Nanobody design against a condensation domain-containing protein from Azospirillaceae

Target sequence (possibly one domain of the protein): MDISEGSVFRRTTPGKIVETASVLSIANDSVGIPHVRFRVHYERVDTADELRTLALAAFSELFNERVLA

Starting nanobody (numbered sequentially along the chain): DVQLVESGGGLVQAGGSLRLSCAASGFTFSKYFMYWGRQAPGKGREWVSGINKGGNLKAYASSVKGRFTISRDNAKNTLYLQMNNLKPEDTALYYCARVDIINEYGVIHYWGQGTQVTVSS

Predicted complex (target, then binder):
Amino acid sequence: MDISEGSVFRRTTPGKIVETASVLSIANDSVGIPHVRFRVHYERVDTADELRTLALAAFSELFNERVLA
Amino acid sequence: DVQLVESGGGLVQAGGSLRLSCAASGFTFSKYFMYWGRQAPGKGREWVSGINKGGNLKAYASSVKGRFTISRDNAKNTLYLQMNNLKPEDTALYYCARVDIINEYGVIHYWGQGTQVTVSS
């Protein structure tokens, strides 16, 4: 399984909110550390999707459940 | 002491293949996200590929996707990079890194010494 542009992952927060992350890009920061830019959708919550960025390693710890196509 | 020792580099013709290894010691290898980076002469460090602690989630820089495959063997404390269809622009010092996650925004890298890959045209 790859973390790449177009990949979709999800997690359930401690508050039982399901978050779905759609990967937009992976890029270095200025010191060469890879970061994932992604869109977050919050299931059953009346809020707009958010754009977020996390270091690749941190993203993989939080969003470790792949959503297949 | 944390040690990361890369090997498997060398001189190869364009279109060729190499397999790099990174032997880890001094820490519990299976608890860490790992990645490969590279640095060409006169350039900054560029990440190449990353793999989560379990080995089931992988990521690749766009320049190597489809040509390189990252893997790990947690029983042998070893990280691998299979490099296929090598190009002259892949010429660089390749190094592995252990990634420590400080918080959701901050990480620290511990680097190996590197192994040289030279791709002739």
């Amino acid at each position: 399984m790859d973390i790449s542009e177009g990949s979709v992952f999800r997690r359930t927060t401690p508050g039982k909110i399901v978050e779905t992350a759609s990967v937009l890009s992976i890029a270095n920061d200025s010191v060469g550390i890879p970061h994932v830019r992604f869109r977050v959708h919050y299931e059953r919550v009346d809020t707009a999707d958010e754009l977020r960025t996390l270091a690749l390693a941190a993203f993989s710890e939080l969003f470790n459940e792949r959503v297949l196509a | 002491d944390v040690q990361l020792v890369e090997s498997g580099g060398g001189l190869v013709q364009a279109g060729g293949s190499l397999r790099l290894s990174c032997a880890a010691s001094g820490f519990t290898f299976s608890k860490y996200f790992m990645y490969w980076g590279r640095q060409a002469p006169g350039k900054g460090r560029e990440w190449v590929s990353g793999i989560n602690k379990g080995g089931n989630l992988k990521a690749y820089a766009s320049s190597v996707k489809g040509r390189f495959t990252i893997s790990r063997d947690n029983a042998k404390n070893t990280l691998y990079l299979q490099m296929n269809n090598l190009k002259p622009e892949d010429t660089a010092l390749y190094y592995c890194a252990r990634v420590d996650i400080i918080n959701e925004y901050g990480v620290i890298h511990y680097w190996g010494q590197g192994t040289q890959v030279t791709v002739s045209s």

All structures and binding outcomes here are computed predictions, not measurements.

Step 1. If N52S+K58R+I108S+H109A is made, the binder is predicted to bind the target about equally well. Binder Arg58 keeps the lysine's backbone hydrogen bonds to target Met1 and Ile3. The binder gives up the packing of His109 against target Ile33 and a glancing contact from Asn52 to target Ser60, while its position 108 has no lasting contact either way. Contacts from binder Tyr60 to target Asp2 and from binder Ile101 to target Ala58 also lapse. The starting design remains the incumbent.

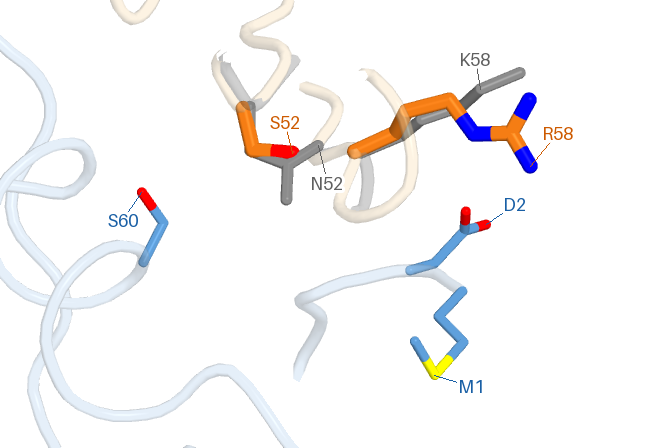
Binder substitutions K58R and N52S, with old side chains in gray, new ones in orange, and target Met1, Asp2 and Ser60 in blue. Throughout, dashed lines are the polar contacts of just the one model drawn; the text goes by what most predictions agree on, which may be fewer bonds.

Step 2. F33Y+K58N+V107W leaves the binder's predicted hold on the target far looser than the incumbent's. The variant has no reliable placement, so only the old contacts can be read. Binder Phe33 in CDR1 lies against target helix residues Leu56, Ala57 and Ser60, binder Val107 against target Ile33 and Ala55, and binder Lys58 along the target's N-terminal backbone. An added hydroxyl or a bulky indole may crowd the first two sites, but neither is tested alone. The incumbent stays.

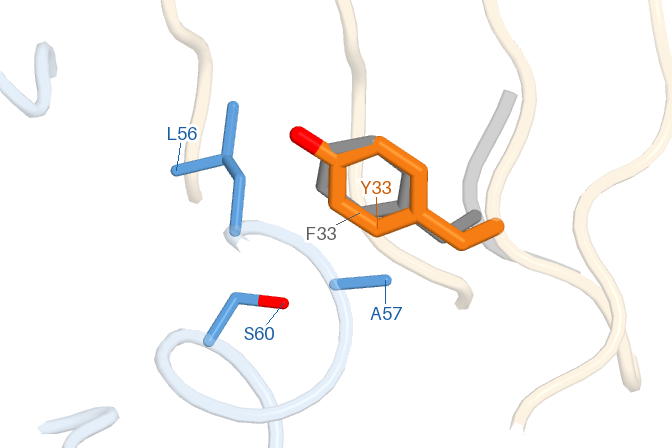
Binder substitution F33Y beside target Leu56, Ala57 and Ser60.

Step 3. Predicted outcome of Y35F+I101L: it stabilizes the complex with the target. Binder Phe35 rests on target Pro34 as the tyrosine did, and shedding the hydroxyl plausibly suits that nonpolar neighbor. In CDR3, binder Leu101 keeps the isoleucine's contacts with target Ala57 and Ala58 but no longer meets the charged Glu61. Either substitution could account for the gain. Both are carried forward in the new incumbent.

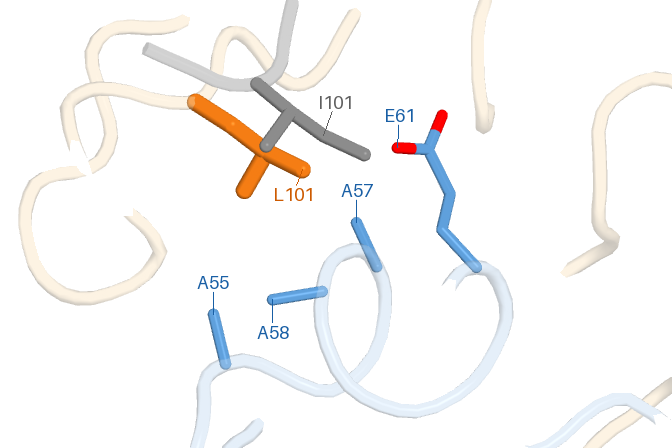
Binder substitution I101L with target Ala55, Ala57, Ala58 and Glu61.

Step 4. With G54S+L57T+K58R+I108S, predicted binding improves. In CDR2, binder Leu57 touched target Met1, Phe9 and Asn64, whereas Thr57 sits against Met1 and Ile3. Threonine favors an extended backbone, which may support the pairing of binder Arg58 with those same target residues. Binder positions 54 and 108 form no persistent contacts. Elsewhere, binder Phe35 gains target Ile33, while binder Arg45 and Tyr60 lose target Asn28 and Asp2, respectively. No single cause is isolated, and all four substitutions join the incumbent.

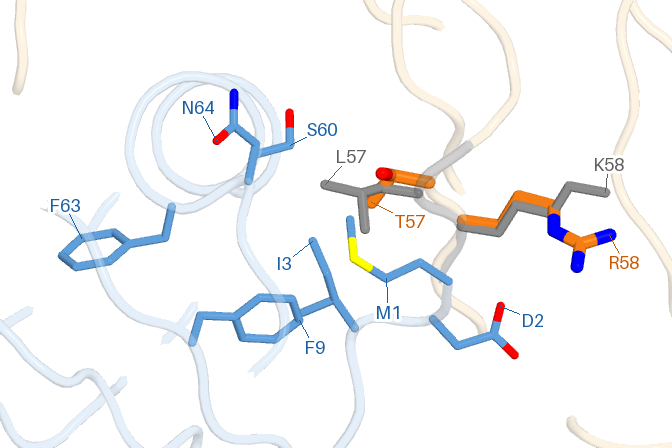
Binder substitutions L57T and K58R near target Met1, Ile3, Phe9 and Asn64.

Step 5. Checked in silico, F33N+R58N+Y105L looks like a major binder downgrade. No dependable bound arrangement emerges. Binder Asn33 puts a small polar amide where an aromatic ring covered target Leu56, Ala57 and Ser60, which probably sacrifices hydrophobic packing. The binder also loses Arg58, which pairs with the target's N-terminus, and Tyr105, which has no regular contact at this stage, so the blame cannot be assigned. The variant is dropped.

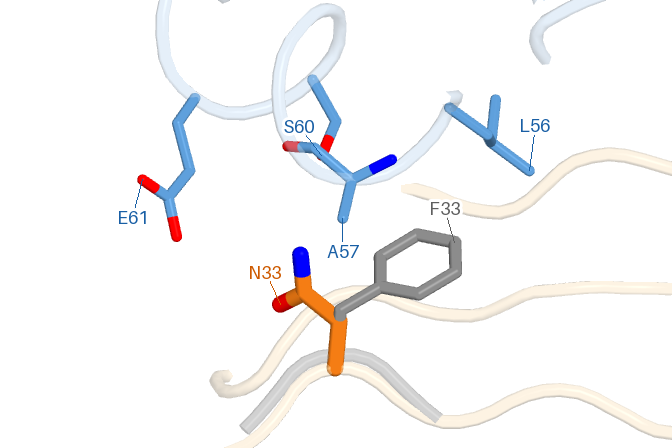
Binder substitution F33N facing target Leu56, Ala57, Ser60 and Glu61.

Step 6. If F35Q+R58F+A59V is made, the binder is expected to bind the target far worse. Its position on the target becomes uncertain. In the incumbent, binder Phe35 covers target Ile33 and Pro34, a nonpolar patch that glutamine may suit poorly. Binder Ala59 fits against target Ile3 and Leu56, where a branched valine may lack room, and a ring at binder position 58 could disturb the backbone pairing next to it. None of these is kept.

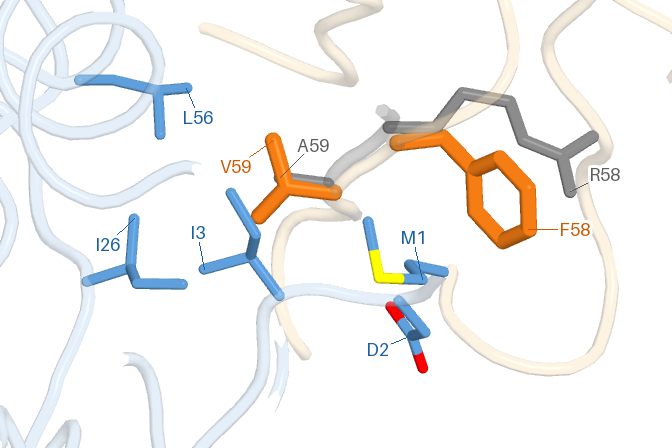
Binder substitutions A59V and R58F among target Met1, Ile3, Ile26, Pro34 and Leu56.

Step 7. F35Y+L101I leaves the modelled hold on the target much looser than the incumbent's. This pair undoes step 3. Binder Tyr35 keeps target Pro34 but loses Ile33, and binder Ile101 keeps target Ala57 while trading Ala58 for Glu61. Binder Ala59 also parts from target Ile3, although binder Val107 picks up target Ala55. The reversal supports Phe35 and Leu101 as a pair without separating their contributions, and both remain in the incumbent.

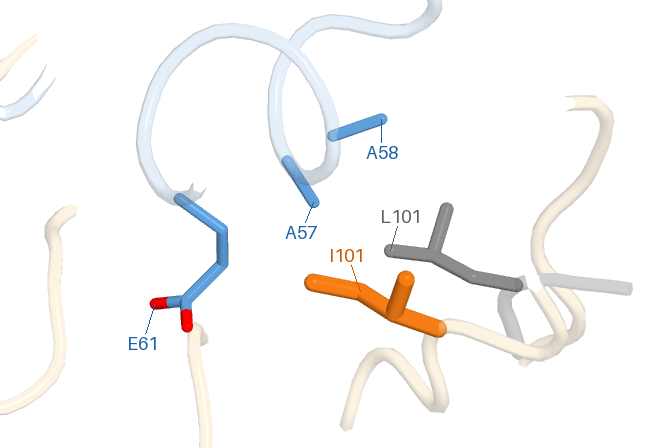
Binder substitution L101I next to target Ala57, Ala58 and Glu61.

Step 8. Computed outcome of F33L+N56H: it strongly destabilizes the complex. The variant cannot be placed with confidence. Leucine keeps binder position 33 hydrophobic, but may not replace a flat ring against target Leu56, Ala57 and Ser60. Histidine could also reshape the CDR2 turn where binder Asn56 bonds, backbone to backbone, with target Met1. The incumbent is unchanged.

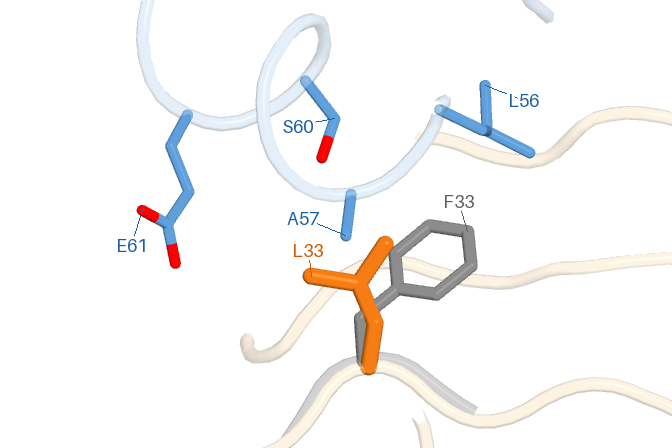
Binder substitution F33L with target Leu56, Ala57, Ser60 and Glu61.

Step 9. In the case of N56L+H109F, predicted binding suffers. Binder Leu56 only grazes target Met1, and the asparagine's backbone hydrogen bond is gone. Asparagine adopts turn conformations more readily than leucine, so a side chain change may be costing a main chain bond. Binder Phe109 meets target Val31 and Ile33 just as the histidine did, and binder Glu104 gains target Leu62. The lost bond is the likelier explanation, and neither substitution is retained.

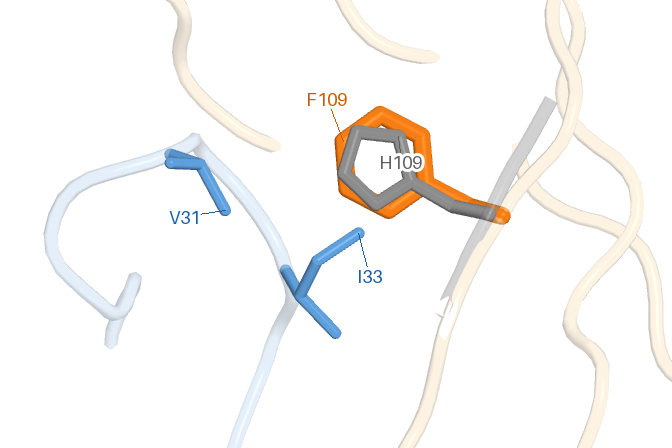
Binder substitution H109F beside target Val31 and Ile33.

Step 10. Checked in silico, F33I+R58A+A59L+V99P looks like a severe downgrade. There is no trustworthy model of this complex, and every replaced residue was at the interface. The binder loses the Phe33 ring on the target helix and the Arg58 side chain by the target's N-terminus. Its Leu59 adds bulk near target Ile3 and Leu56, and proline may distort the base of CDR3, where binder Val99 touched target Ala57. The incumbent stands.

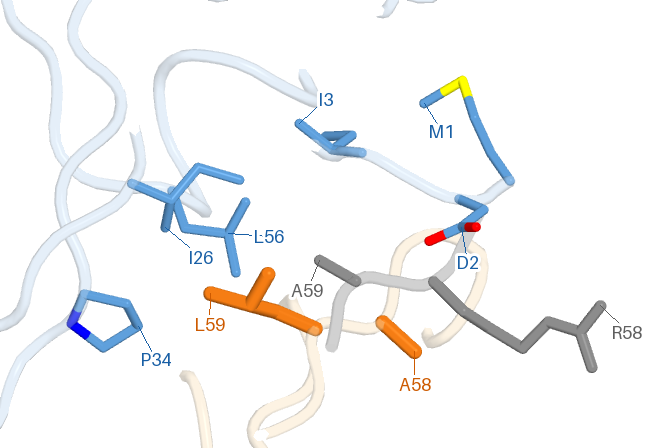
Binder substitutions A59L and R58A near target Met1, Ile3, Ile26, Pro34 and Leu56.

Step 11. If R58N+E104D+Y105F+H109Y is made, the binder is predicted to bind much worse. Binder Glu104 formed a salt bridge with target Arg52, but Asp104, one methylene shorter, loses it and merely brushes target Leu54. The binder's other new residues behave like the old: Asn58 pairs with target Met1 and Ile3, Tyr109 lies on target Val31 and Ile33, and Phe105 stays unengaged. Shortened reach is a plausible cause, despite a new salt bridge from binder Lys65 to target Asp2. The set is discarded.

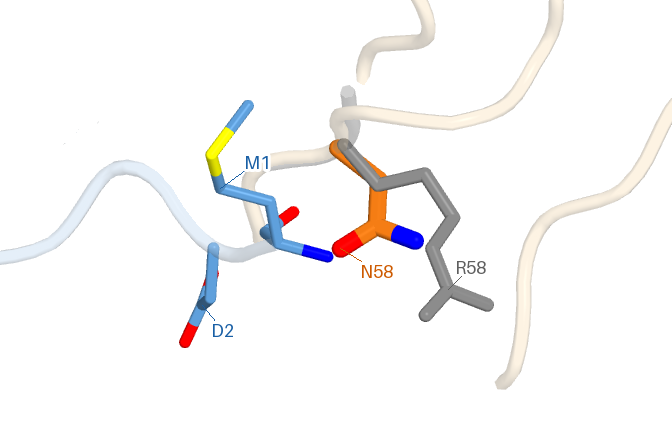
Binder substitution R58N alongside target Met1 and Asp2.

Step 12. F29L+K31R+H109A leaves the predicted hold on the target tighter than the incumbent's. Binder positions 29 and 31 have no sustained target contact before or after, and binder Ala109 keeps target Ile33 while releasing Val31. These local contacts do not explain the gain. Elsewhere, binder Arg45 gains a backbone hydrogen bond to target Asn28, binder Trp47 packs against that same residue, and binder Tyr105 reaches target Leu54, suggesting that the binder settles differently. The variant becomes the incumbent.

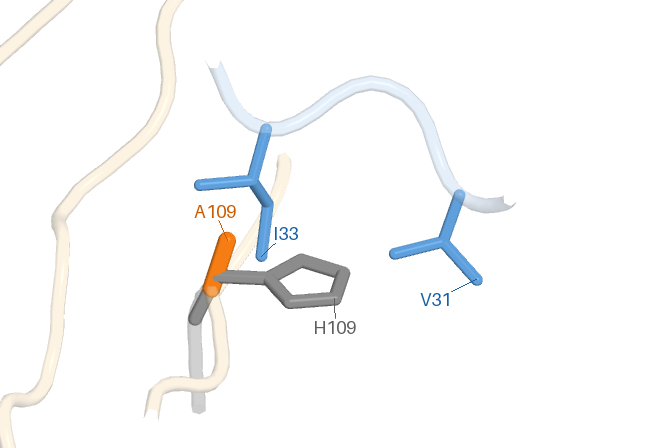
Binder substitution H109A with target Val31 and Ile33.

Step 13. Modelled outcome of F35Y+T57F+I102E: it greatly destabilizes the complex. Binder Tyr35 gains a hydrogen bond to the backbone of target Gly32 but again loses Ile33. Binder Phe57 leaves target Met1 and spreads over Ile3, Phe9, Leu56, Phe59 and Ser60. Binder Glu102 adds a charge at a position with no stable target contact. Broader contact is evidently not enough, perhaps because the Ile33 and Met1 packing matters more. The incumbent is kept.

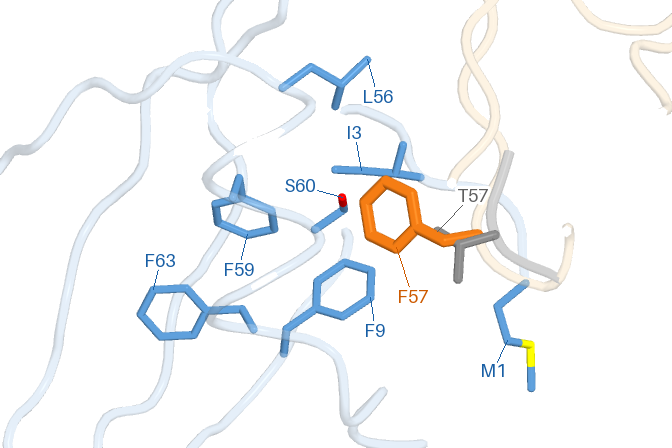
Binder substitution T57F among target Met1, Ile3, Phe9, Leu56, Phe59 and Ser60.

Step 14. With L101Y+Y105K+S108I, predicted binding suffers badly. In the incumbent, binder Tyr105 hydrogen bonds to target Arg52 and leans on Leu54. Lysine there does neither, and its positive charge may be unwelcome near the arginine. Binder Tyr101 retains the leucine's contacts with target Ala57 and Ala58, and binder position 108 still only skims target Ile33. Binder Trp111 also loses target Val31. Losing Tyr105 is a likely contributor, though not isolated, and nothing is carried forward.

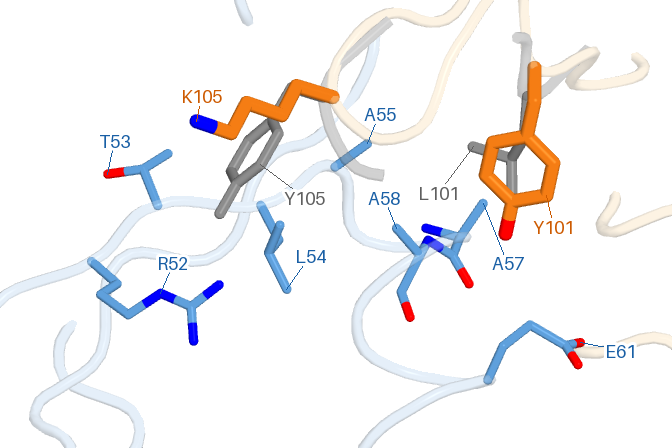
Binder substitutions L101Y and Y105K facing target Arg52, Leu54, Ala57 and Ala58.

Step 15. Checked in silico, A59G+L101K+Y105K looks like a large downgrade. Binder Gly59 loses target Leu56 and hardly reaches Ile3. Binder Lys101 leaves target Ala57 and Ala58, whose methyl groups offer a charge no partner, and binder Lys105 again misses target Arg52 and Leu54. The salt bridge from binder Lys53 to target Glu61 and the backbone bond from binder Trp47 to target Asn28 also disappear. New packing on target Asp2, Ser4 and Leu56 apparently fails to compensate, so the incumbent stays.

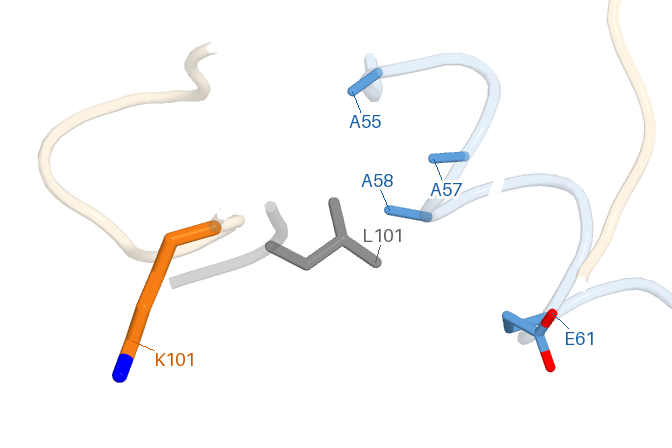
Binder substitution L101K near target Ala55, Ala57, Ala58 and Glu61.

Step 16. If F33R+T57F is made, the binder is expected to bind far worse. No convincing binding mode is found. Binder Arg33 would bring a flexible, charged side chain to target Leu56 and Ala57, a nonpolar surface that the phenylalanine covered. Binder Phe57 replaces the compact threonine at target Met1 and Ile3 and was also part of the step 13 loss, so either substitution may be responsible. Both are dropped.

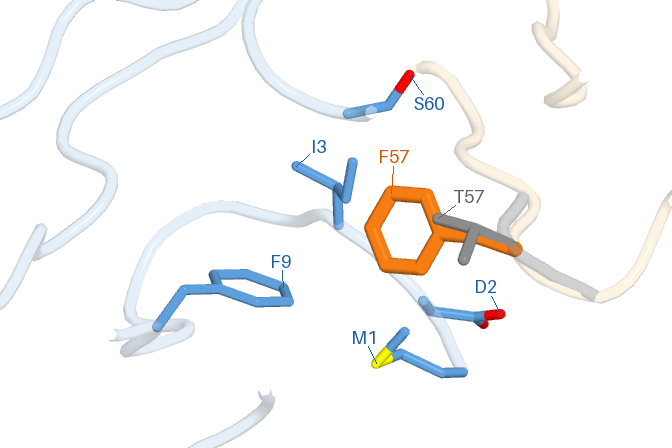
Binder substitution T57F, with the variant laid onto the earlier design's pose, near target Met1, Ile3, Phe9 and Ser60.

The best design overall is the incumbent from step 12, which carries F29L+K31R+Y35F+G54S+L57T+K58R+I101L+I108S+H109A. It is predicted to bind far better than the starting nanobody, with moderate confidence in the modelled interface.

Final sequence: DVQLVESGGGLVQAGGSLRLSCAASGFTLSRYFMFWGRQAPGKGREWVSGINKSGNTRAYASSVKGRFTISRDNAKNTLYLQMNNLKPEDTALYYCARVDLINEYGVSAYWGQGTQVTVSS

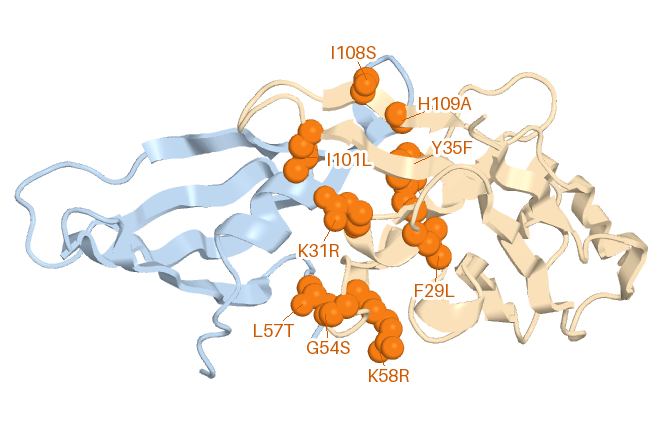
The whole final complex, with the target in pale blue, the binder in pale orange, and side chains that differ from the start as orange spheres.

The predictions favor a binder with closely fitted nonpolar side chains at the center of the interface, although every preference is inferred from grouped substitutions. Binder Phe33, Val99 and Leu101 cover the target helix from Leu56 to Ala58, and the small binder Ala59 fits against target Ile3 and Leu56. Binder Phe35, Trp47, Val107 and Trp111 cover the patch around target Ile33 and Pro34, where alanine suffices at binder position 109.

Around that center, the predictions favor backbone pairing with target Met1 and Ile3 through binder Asn56 and Arg58 (lysine also serves at 58), with a compact Thr57 between them. Binder Arg45 and Trp47 hydrogen bond to target Asn28, and binder Lys53 supplies a positive charge for target Glu61. Target Arg52 appears to want a polar partner with enough reach, such as binder Glu104 or Tyr105.

In the binder, the predictions argue most consistently against replacing Phe33, since every variant that does so lacks a reliable placement. They also disfavor sets containing tyrosine or glutamine at 35, leucine or histidine at 56, phenylalanine at 57, asparagine, alanine or phenylalanine at 58, a larger or smaller residue at 59, aspartate at 104, or lysine at 101 or 105.